# Mutating a minibinder against a Burkholderia PaaI family thioesterase

Target sequence: MGDQTVARFTPEAQYSGGVPDHVYGGMIASLLDCHGAASAAAFAYQSEGREIGEGPQPIRFVTASLKVDFKQPTPLGVELIVTGRLRSLEGRKAWIDLALTANGVTCAVGEMLAIRLPERSGV

Starting binder: SFLFQLKLRAKLSQAKNKEDAARYVRELLEEEGSQHTLVFVLYMIEMVLYDLEEAGKFSEKERREMYEALKKVAKEYFANQ

Structure prediction before any mutation:
């Protein structure tokens, strides 16, 4: 994992928002949101020396905010690469920087604030 | 996303054993797995299984065994994409 998380997708035609040959913005935001939330958890697991599934309770986050900046049209039928980079993990806050690229071109960038939920007590 | 987590919870709460759970997760991934990543799916599986253990559906041992079975299903799906 290192300092980045990576995911790969090739969107099918049904992800068009009515503009031919391009992925709609809502789908792009969904991809960034999904990867961002998973990244926050993955980085938290890494910081504690744990893997997903390890330990008595999962490390839980909720999304507090997601900002998406659309840079270029995102093509359909091209493998998209979504990356996440930990900006900071301070207390309960994880700031994740996100990017979505196609053929080496940055099509969108994002910024997520994820908030860690407290562990449940009483076990 | 959040909708995927809700669907996963509904399906896994109905599973009678890990074979049942594996079938449900495989079906769900066939429907919308292309909208998600392996890491996200694994995290959602862990979250849902933990919630069900807390609700009394699984022992800790059952949750761990279930997680390993479902992890294999998810890895197989994404390896074939």
């Amino acid at each position: 994992m290192g300092d980045q998380t990576v995911a790969r997708f090739t969107p099918e035609a049904q992800y068009s928002g009515g503009v031919p040959d391009h992925v709609y913005g809502g789908m792009i935001a969904s991809l960034l949101d999904c990867h961002g939330a998973a990244s926050a958890a993955a980085f938290a697991y890494q910081s504690e020396g744990r893997e997903i599934g390890e330990g008595p309770q999962p490390i839980r986050f909720v999304t507090a905010s997601l900002k998406v900046d659309f840079k270029q049209p995102t093509p359909l039928g091209v493998e998209l690469i979504v990356t996440g980079r930990l900006r900071s993990l301070e207390g309960r806050k994880a700031w994740i920087d996100l990017a979505l690229t196609a053929n080496g071109v940055t099509c969108a960038v994002g910024e997520m604030l994820a908030i860690r939920l407290p562990e449940r007590s009483g076990v | 996303s959040f909708l995927f987590q809700l669907k996963l919870r509904a399906k896994l709460s109905q599973a009678k054993n890990k074979e049942d759970a594996a079938r449900y997760v495989r079906e769900l991934l066939e429907e919308e797995g292309s909208q998600h990543t392996l890491v996200f799916v694994l995290y959602m599986i862990e979250m849902v299984l933990y919630d069900l253990e807390e609700a009394g559906k699984f022992s800790e041992k059952e949750r761990r065994e279930m997680y390993e079975a479902l992890k294999k299903v998810a890895k197989e799906y994404f390896a074939n994409q």

Every structure and every effect on binding reported here comes from computation, with no experiment behind it.

## 1. Positions 36, 43, 51 and 54

The binder takes four mutations: H to F at position 36, Y to F at 43, D to P at 51 and E to F at 54. Y43 rests on target A41 and hydrogen-bonds to the backbone of target I59 and F61, while D51 forms a salt bridge with target R120. H36 and E54 only graze target F9 and R120, respectively.

Predicted binding under these mutations is severely impaired, and the starting design remains the baseline. The mutant cannot be placed reliably. A missing hydroxyl, a lost salt bridge and a proline within a helix are all plausible causes.

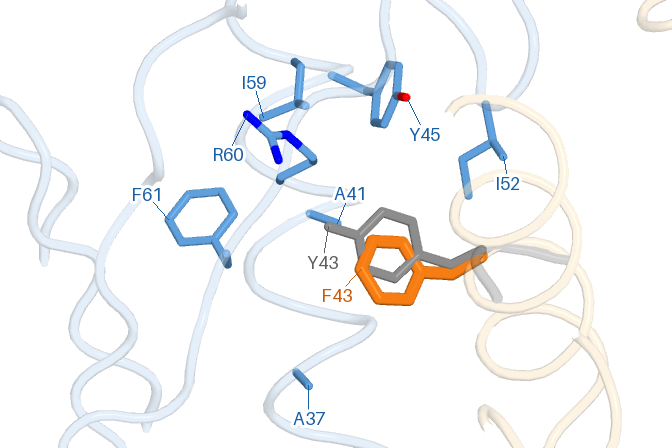
Y to F at position 43, overlaid on the earlier pose near target A41, I59 and F61, with the old side chain gray, the new one orange and target residues blue. Dashes in these pictures mark polar contacts in a single prediction; the discussion ignores those that don't recur across predictions.

## 2. Position 46

The mutation is E to K at position 46, in the binder's third helix. E46 hydrogen-bonds to target Y45 and the G53 backbone, and lies against target I52, G53 and P58.

With lysine, the binder is predicted to bind much less readily, and no trustworthy complex emerges. Lysine cannot accept hydrogen bonds as glutamate does, and its positive charge may suit this patch poorly.

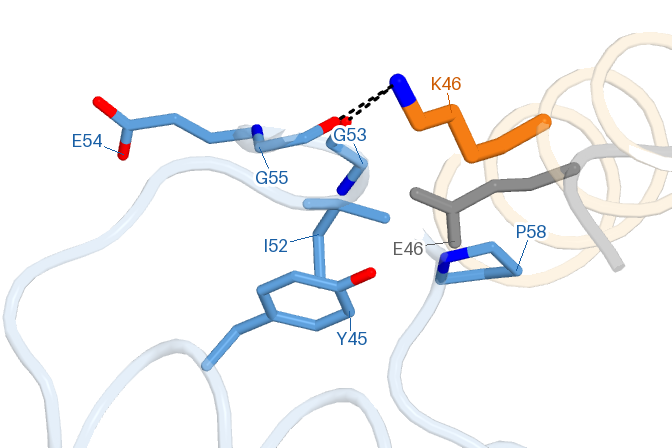
E to K at position 46, with target Y45, I52, G53 and P58.

## 3. Position 40

This mutant has F to Q at position 40. The binder's phenyl ring covers target C34 and A38.

The binding outlook is likely negative, so the baseline stands. The mutant's placement is uncertain, but a polar amide is probably a poor partner for these small, nonpolar side chains.

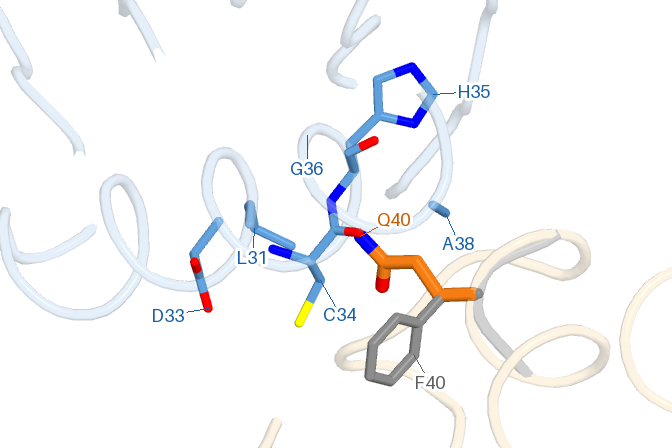
F to Q at position 40, overlaid on the earlier pose near target C34 and A38.

## 4. Position 46

Next is E to W at position 46, replacing the glutamate that meets target Y45, I52, G53 and P58.

Against the target, the tryptophan form is predicted to perform better, and it becomes the baseline. W46 keeps a hydrogen bond to Y45, gives up the one to G53, and spreads across I52, G53, Q57 and P58. Elsewhere, binder Y43 reaches target I52 and binder D51 pairs with target R60. The broad indole probably covers this loop more fully than glutamate does.

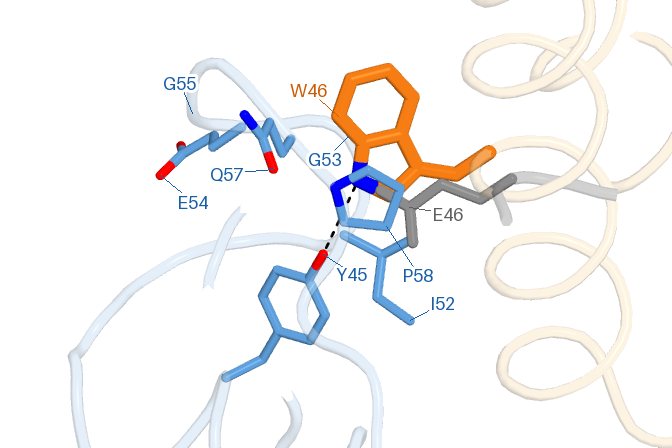
E to W at position 46, with target Y45, I52, G53, Q57 and P58.

## 5. Position 50

The mutation is Y to I at position 50, where the binder's ring lies along target Q57 and P58.

It is computed to be strongly unfavorable for binding and is dropped. I50 touches only P58, and binder Y43 loses contact with target Y45 and I52. A short, branched side chain seems unable to span what the flat ring covers.

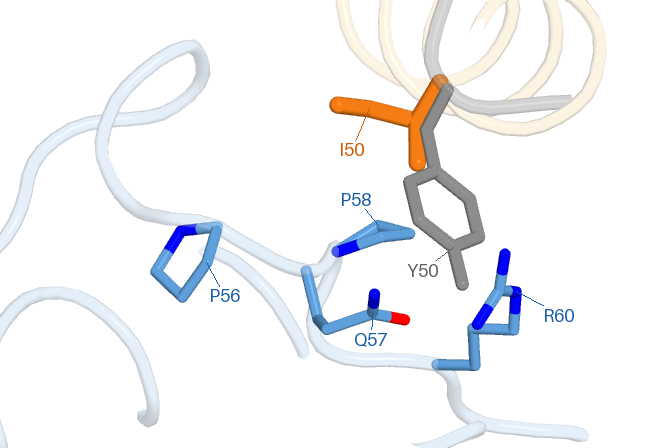
Y to I at position 50, with target Q57 and P58.

## 6. Positions 1, 43, 47 and 51

This mutant combines S to A at position 1, Y to F at 43, M to Q at 47 and D to E at 51. On the target, S1 brushes C34, while Y43 contacts A41, Y45, I52 and I59 and hydrogen-bonds to the I59 backbone. Binder M47 leans on target P58 and R60, and D51 pairs with that arginine.

Modelled binding is greatly impaired, leaving the baseline unchanged. No dependable pose is found. Losing the hydroxyl at 43 or making 47 polar could contribute, but neither is tested alone.

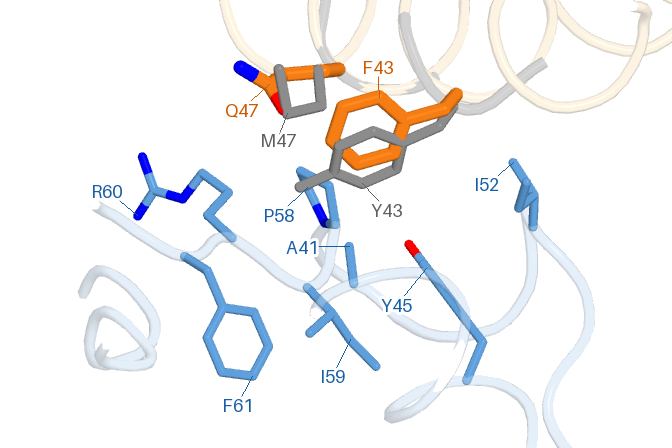
Y to F at position 43 and M to Q at 47, with target A41, P58, I59 and R60.

## 7. Positions 37, 40, 50 and 54

The mutations are T to V at position 37, F to K at 40, Y to I at 50 and E to Q at 54. T37 skims target V6 and A7, F40 sits on target A38, Y50 covers target Q57 and P58, and E54 forms a salt bridge with target R120.

Carrying these, the binder is expected to bind far less readily, and the set is discarded. Its position on the target is unresolved. Isoleucine at 50 is already costly alone, and a charge at 40 may add to the damage.

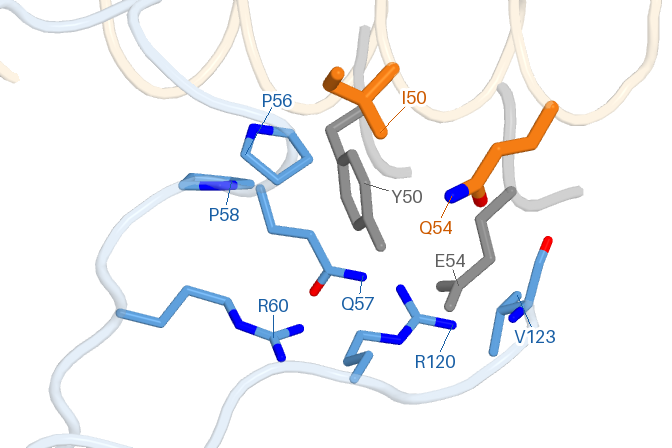
Y to I at position 50 and E to Q at 54, with target Q57, P58 and R120.

## 8. Position 40

F to Y at position 40 adds a hydroxyl to the binder ring resting on target A38.

The computed outlook for binding is negative, and phenylalanine stays. Y40 touches both C34 and A38, so the contacts do not explain the decline. Together with the glutamine mutant, it suggests that polar groups are unwelcome here.

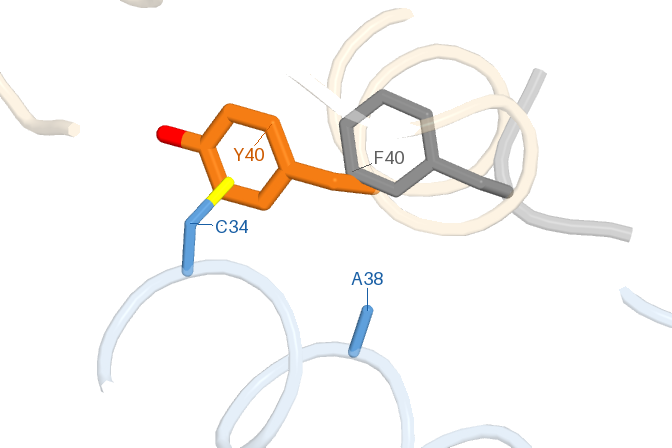
F to Y at position 40, with target C34 and A38.

## 9. Position 67

The mutation is Y to F at position 67, in the binder's fourth helix. Y67 hydrogen-bonds to the backbone of target I52 and touches target G53.

This form outperforms the baseline in the prediction and replaces it. F67 lies against both I52 and G53, although binder Y43 loses its I52 contact. Nonpolar contact may be worth more here than a hydrogen bond that requires stripping water from a hydroxyl.

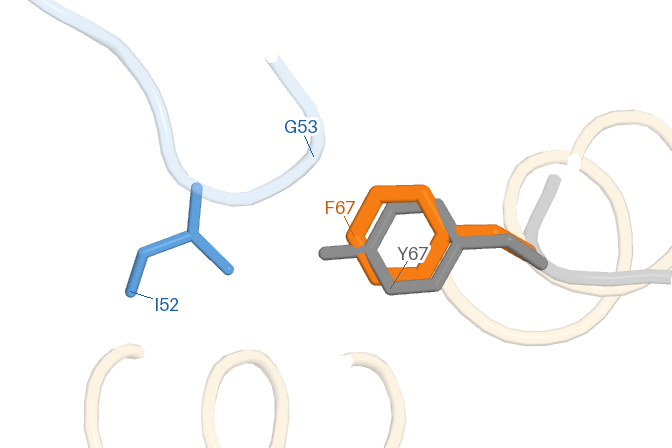
Y to F at position 67, with target I52 and G53.

## 10. Position 39

This mutant has V to I at position 39. The binder's valine makes only glancing contact with target M1, A42 and I52.

The mutation is predicted to be highly unfavorable and is not kept. I39 makes firmer contact with I52, which does not account for the loss. The extra carbon may crowd a tight space.

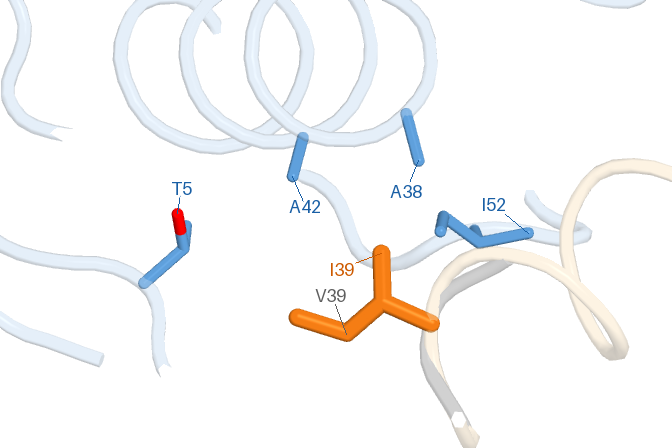
V to I at position 39, with the old binder overlaid on the new pose near target A42 and I52.

## 11. Positions 39 and 43

V to T at position 39 comes with Y to M at position 43. V39 lightly touches target M1, A42 and I52. Y43 contacts target A41, Y45 and I59 and hydrogen-bonds to the I59 backbone.

Predicted binding improves, and both mutations enter the baseline. T39 keeps the same faint contacts. M43 gives up I59 and settles among target A38, A41, A42, Y45 and I52. Flexible methionine may fit this nonpolar surface well, though its contribution cannot be separated from threonine's.

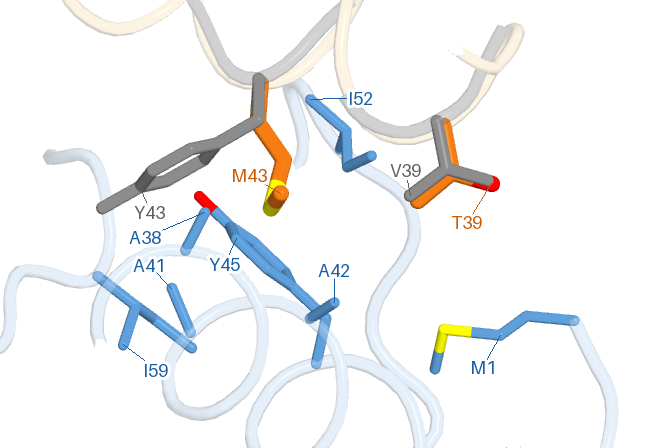
Y to M at position 43 and V to T at 39, with target A38, A41, A42, Y45 and I52.

## 12. Position 47

The mutation is M to Y at position 47, where the binder lies across target P58 and R60.

With tyrosine, the binder is modelled to bind much less readily, so methionine stays. Y47 keeps both contacts and hydrogen-bonds to the target I59 backbone, and binder W46 gains contacts with target Y45 and Q57. However, binder M43 leaves target Y45, and binder Y50 and R64 lose hydrogen bonds to target Q57 and G55. The rigid ring probably unsettles the surrounding interface.

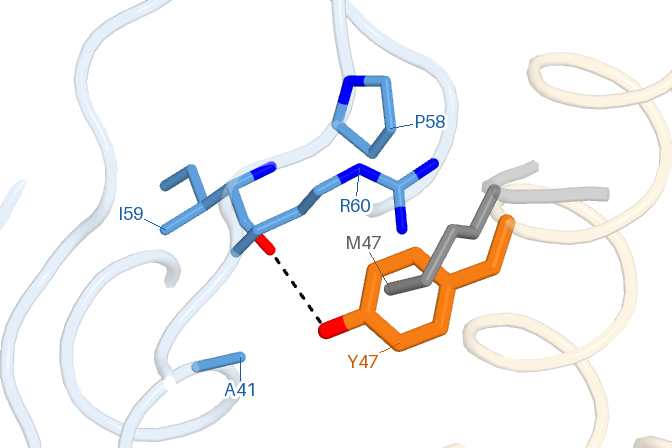
M to Y at position 47, with target P58, I59 and R60.

## 13. Positions 43 and 51

This mutant pairs M to F at position 43 with D to P at 51. M43 touches target A38, A41, A42, Y45 and I52, and D51 forms salt bridges with target R60 and R120.

The binding outlook is likely very negative, and neither mutation is kept. F43 loses A42, while P51 has no lasting target contact. Binder W46 gains contacts, but binder L42 and R64 let go of target I52 and G55. Proline removes the charge and may distort the helix, although phenylalanine could share the blame.

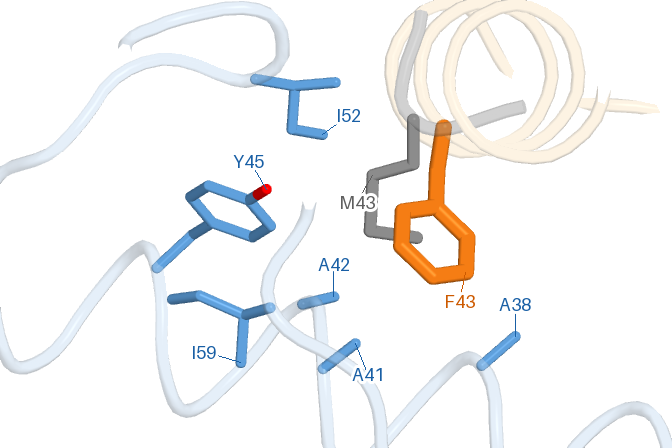
M to F at position 43, with target A38, A41, A42, Y45 and I52.

## 14. Positions 34 and 46

The mutations are S to E at position 34 and W to L at 46. S34 grazes target R8, and W46 covers target I52, G53 and P58.

This form is predicted to perform far worse than the baseline, which stands. E34 finds no stable partner. L46 keeps tryptophan's neighbors and adds target Y45, but the binder sits differently: its L3 and F40 meet target F9, Y15 and A7, while its F40 and M47 leave target A38, P58 and R60. The indole may help hold the original orientation.

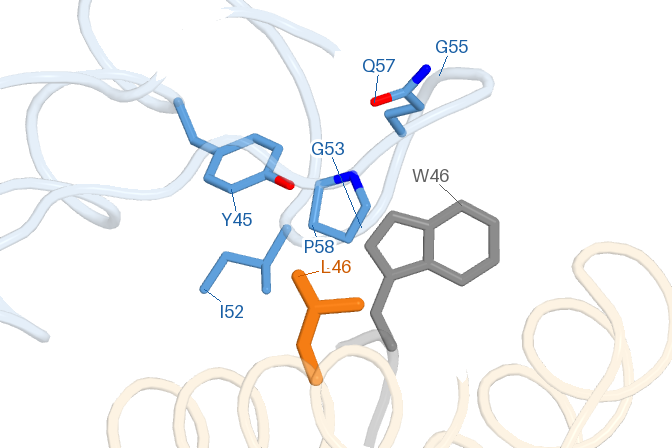
W to L at position 46, with target Y45, I52, G53 and P58.

## 15. Position 46

W to I at position 46 replaces the binder ring lying on target I52, G53 and P58.

Isoleucine is computed to be very unfavorable for binding and is set aside. I46 retains only G53 and P58. The binder moves again, with F40 trading target A38 for A7 and M47 losing both partners. New contacts, including a salt bridge from binder E53 to target R120, evidently do not compensate. Hydrophobicity alone seems insufficient at 46.

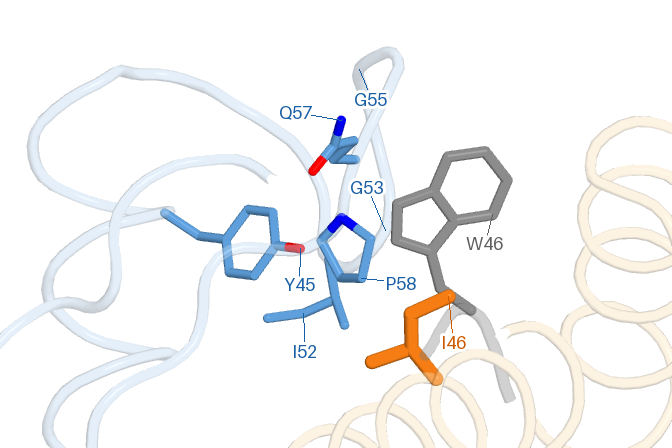
W to I at position 46, with target I52, G53 and P58.

## 16. Positions 2, 3, 58 and 72

The binder takes F to Y at position 2, L to E at 3, F to Y at 58 and K to E at 72. F2 brushes target C34, and the other three have no persistent target contact.

Modelled binding is improved, and all four join the baseline. Y2 hydrogen-bonds to target D33 and rests on C34, E3 hydrogen-bonds to target Y15, and binder E54 lies closer along target R120. Binder Y58 and E72 stay out of the interface. The new polar links from the first helix are a plausible explanation, but no mutation is isolated.

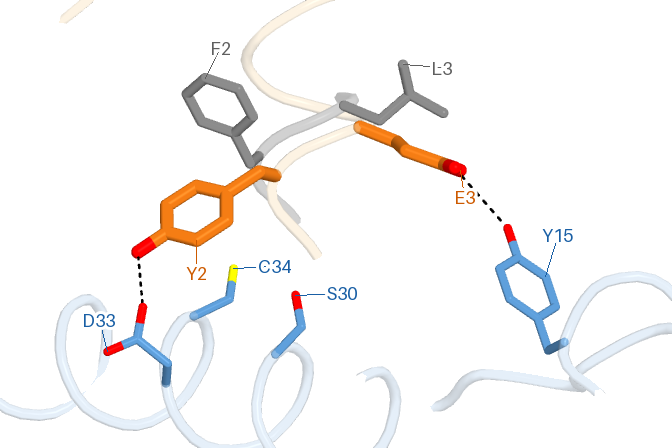
F to Y at position 2 and L to E at 3, with target Y15, D33 and C34.

## 17. Positions 34, 35, 43 and 54

The mutations are S to N at position 34, Q to N at 35, M to I at 43 and E to D at 54. S34 skims target R8, and Q35 lies against it with a backbone-to-backbone hydrogen bond. M43 spans target A38, A41, A42, Y45 and I52, while E54 lies along target R120 in a salt bridge.

So mutated, the binder is expected to bind about as before, and the baseline is retained. The R8 contacts and salt bridge persist. I43 loses A38 and D54 no longer lies along R120, while binder F40 gains target T5, H35 and S39. These conservative swaps seem to preserve the essential chemistry.

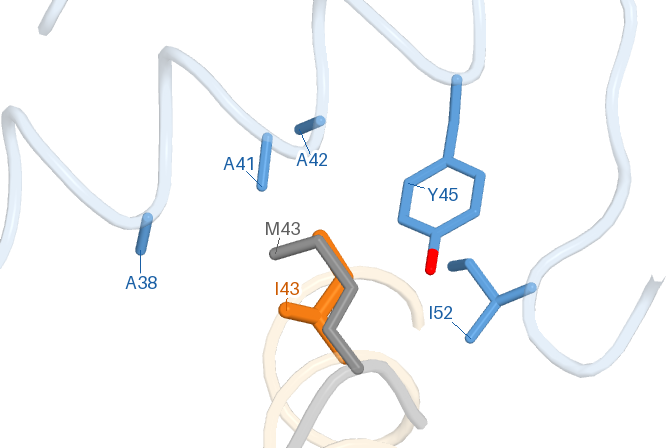
M to I at position 43, with target A38, A41, A42, Y45 and I52.

## 18. Position 46

W to L at position 46 now appears alone, replacing the binder's indole over target I52, G53 and P58.

The predicted outlook is strongly negative, and tryptophan stays. L46 gains Y45 but loses I52. Despite a few new contacts elsewhere, binder M43 slips off target A38 and A41, and binder Q35 no longer rests on target R8. Leucine is thus costly by itself, probably because it lacks the ring's breadth.

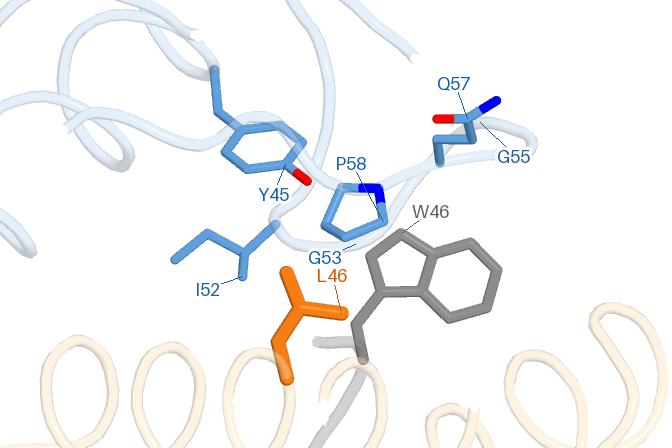
W to L at position 46, with target Y45, I52, G53 and P58.

## 19. Positions 2, 50, 54 and 67

This mutant has Y to G at position 2, Y to Q at 50, E to I at 54 and F to I at 67. On the target, Y2 engages D33 and C34, Y50 engages Q57 and P58, E54 pairs with R120, and F67 covers I52 and G53.

It is predicted to perform far worse than the baseline and yields no credible complex. Removing three rings and a salt bridge together probably strips away too much of the interface.

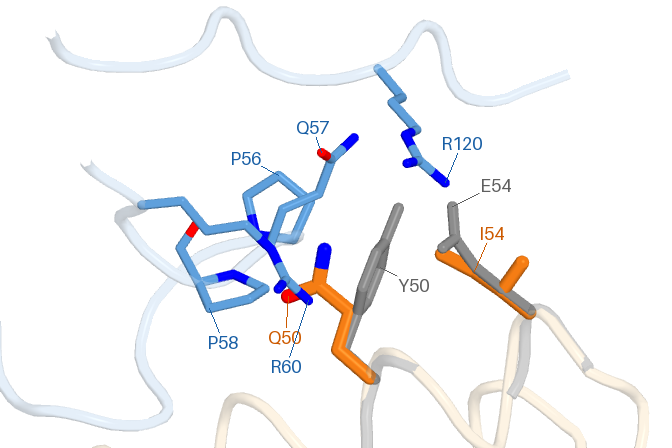
Y to Q at position 50 and E to I at 54, overlaid on the earlier pose near target Q57, P58 and R120.

## What the predictions favor

The best design is mutant 16, which has a confidently modelled interface and is predicted to bind far better than the start. It carries Y2, E3, T39, M43, W46, Y58, F67 and E72 as its mutations.

Final binder: SYEFQLKLRAKLSQAKNKEDAARYVRELLEEEGSQHTLTFVLMMIWMVLYDLEEAGKYSEKERREMFEALKEVAKEYFANQ

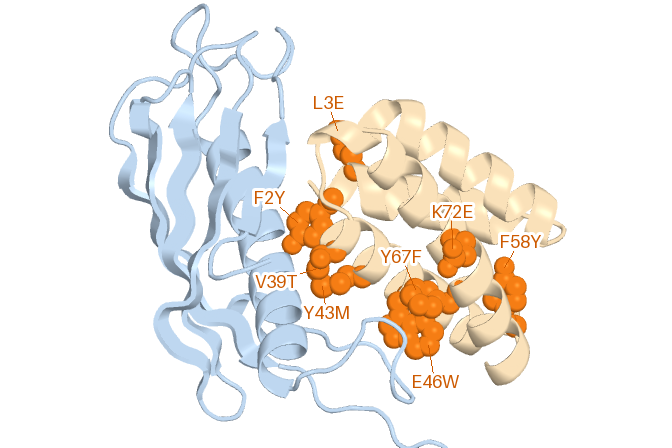
The final complex, with the target pale blue, the binder pale orange and side chains that differ from the start as orange spheres.

The predictions favor broad rings against the target loop from I52 to P58: tryptophan at binder position 46, tyrosine at 50 and phenylalanine at 67. Over the target helix around A38, they favor phenylalanine at 40 and methionine at 43, where isoleucine also appears tolerated. Methionine at 47 suits target P58 and R60.

Around this core, the favored design places acids at binder positions 51 and 54 for target R60 and R120. Binder Y2 and E3 hydrogen-bond to target D33 and Y15, while binder Q35, R63 and R64 hydrogen-bond to the target backbone at R8, P56 and G55. Support for these polar contacts comes from modelled structures and combined mutations only.

The predictions argue against leucine, isoleucine or lysine at binder position 46, isoleucine at 39 or 50, tyrosine at 47, and polar groups at 40. Proline at 51 and phenylalanine at 43 are also suspect, though both appear only alongside other mutations.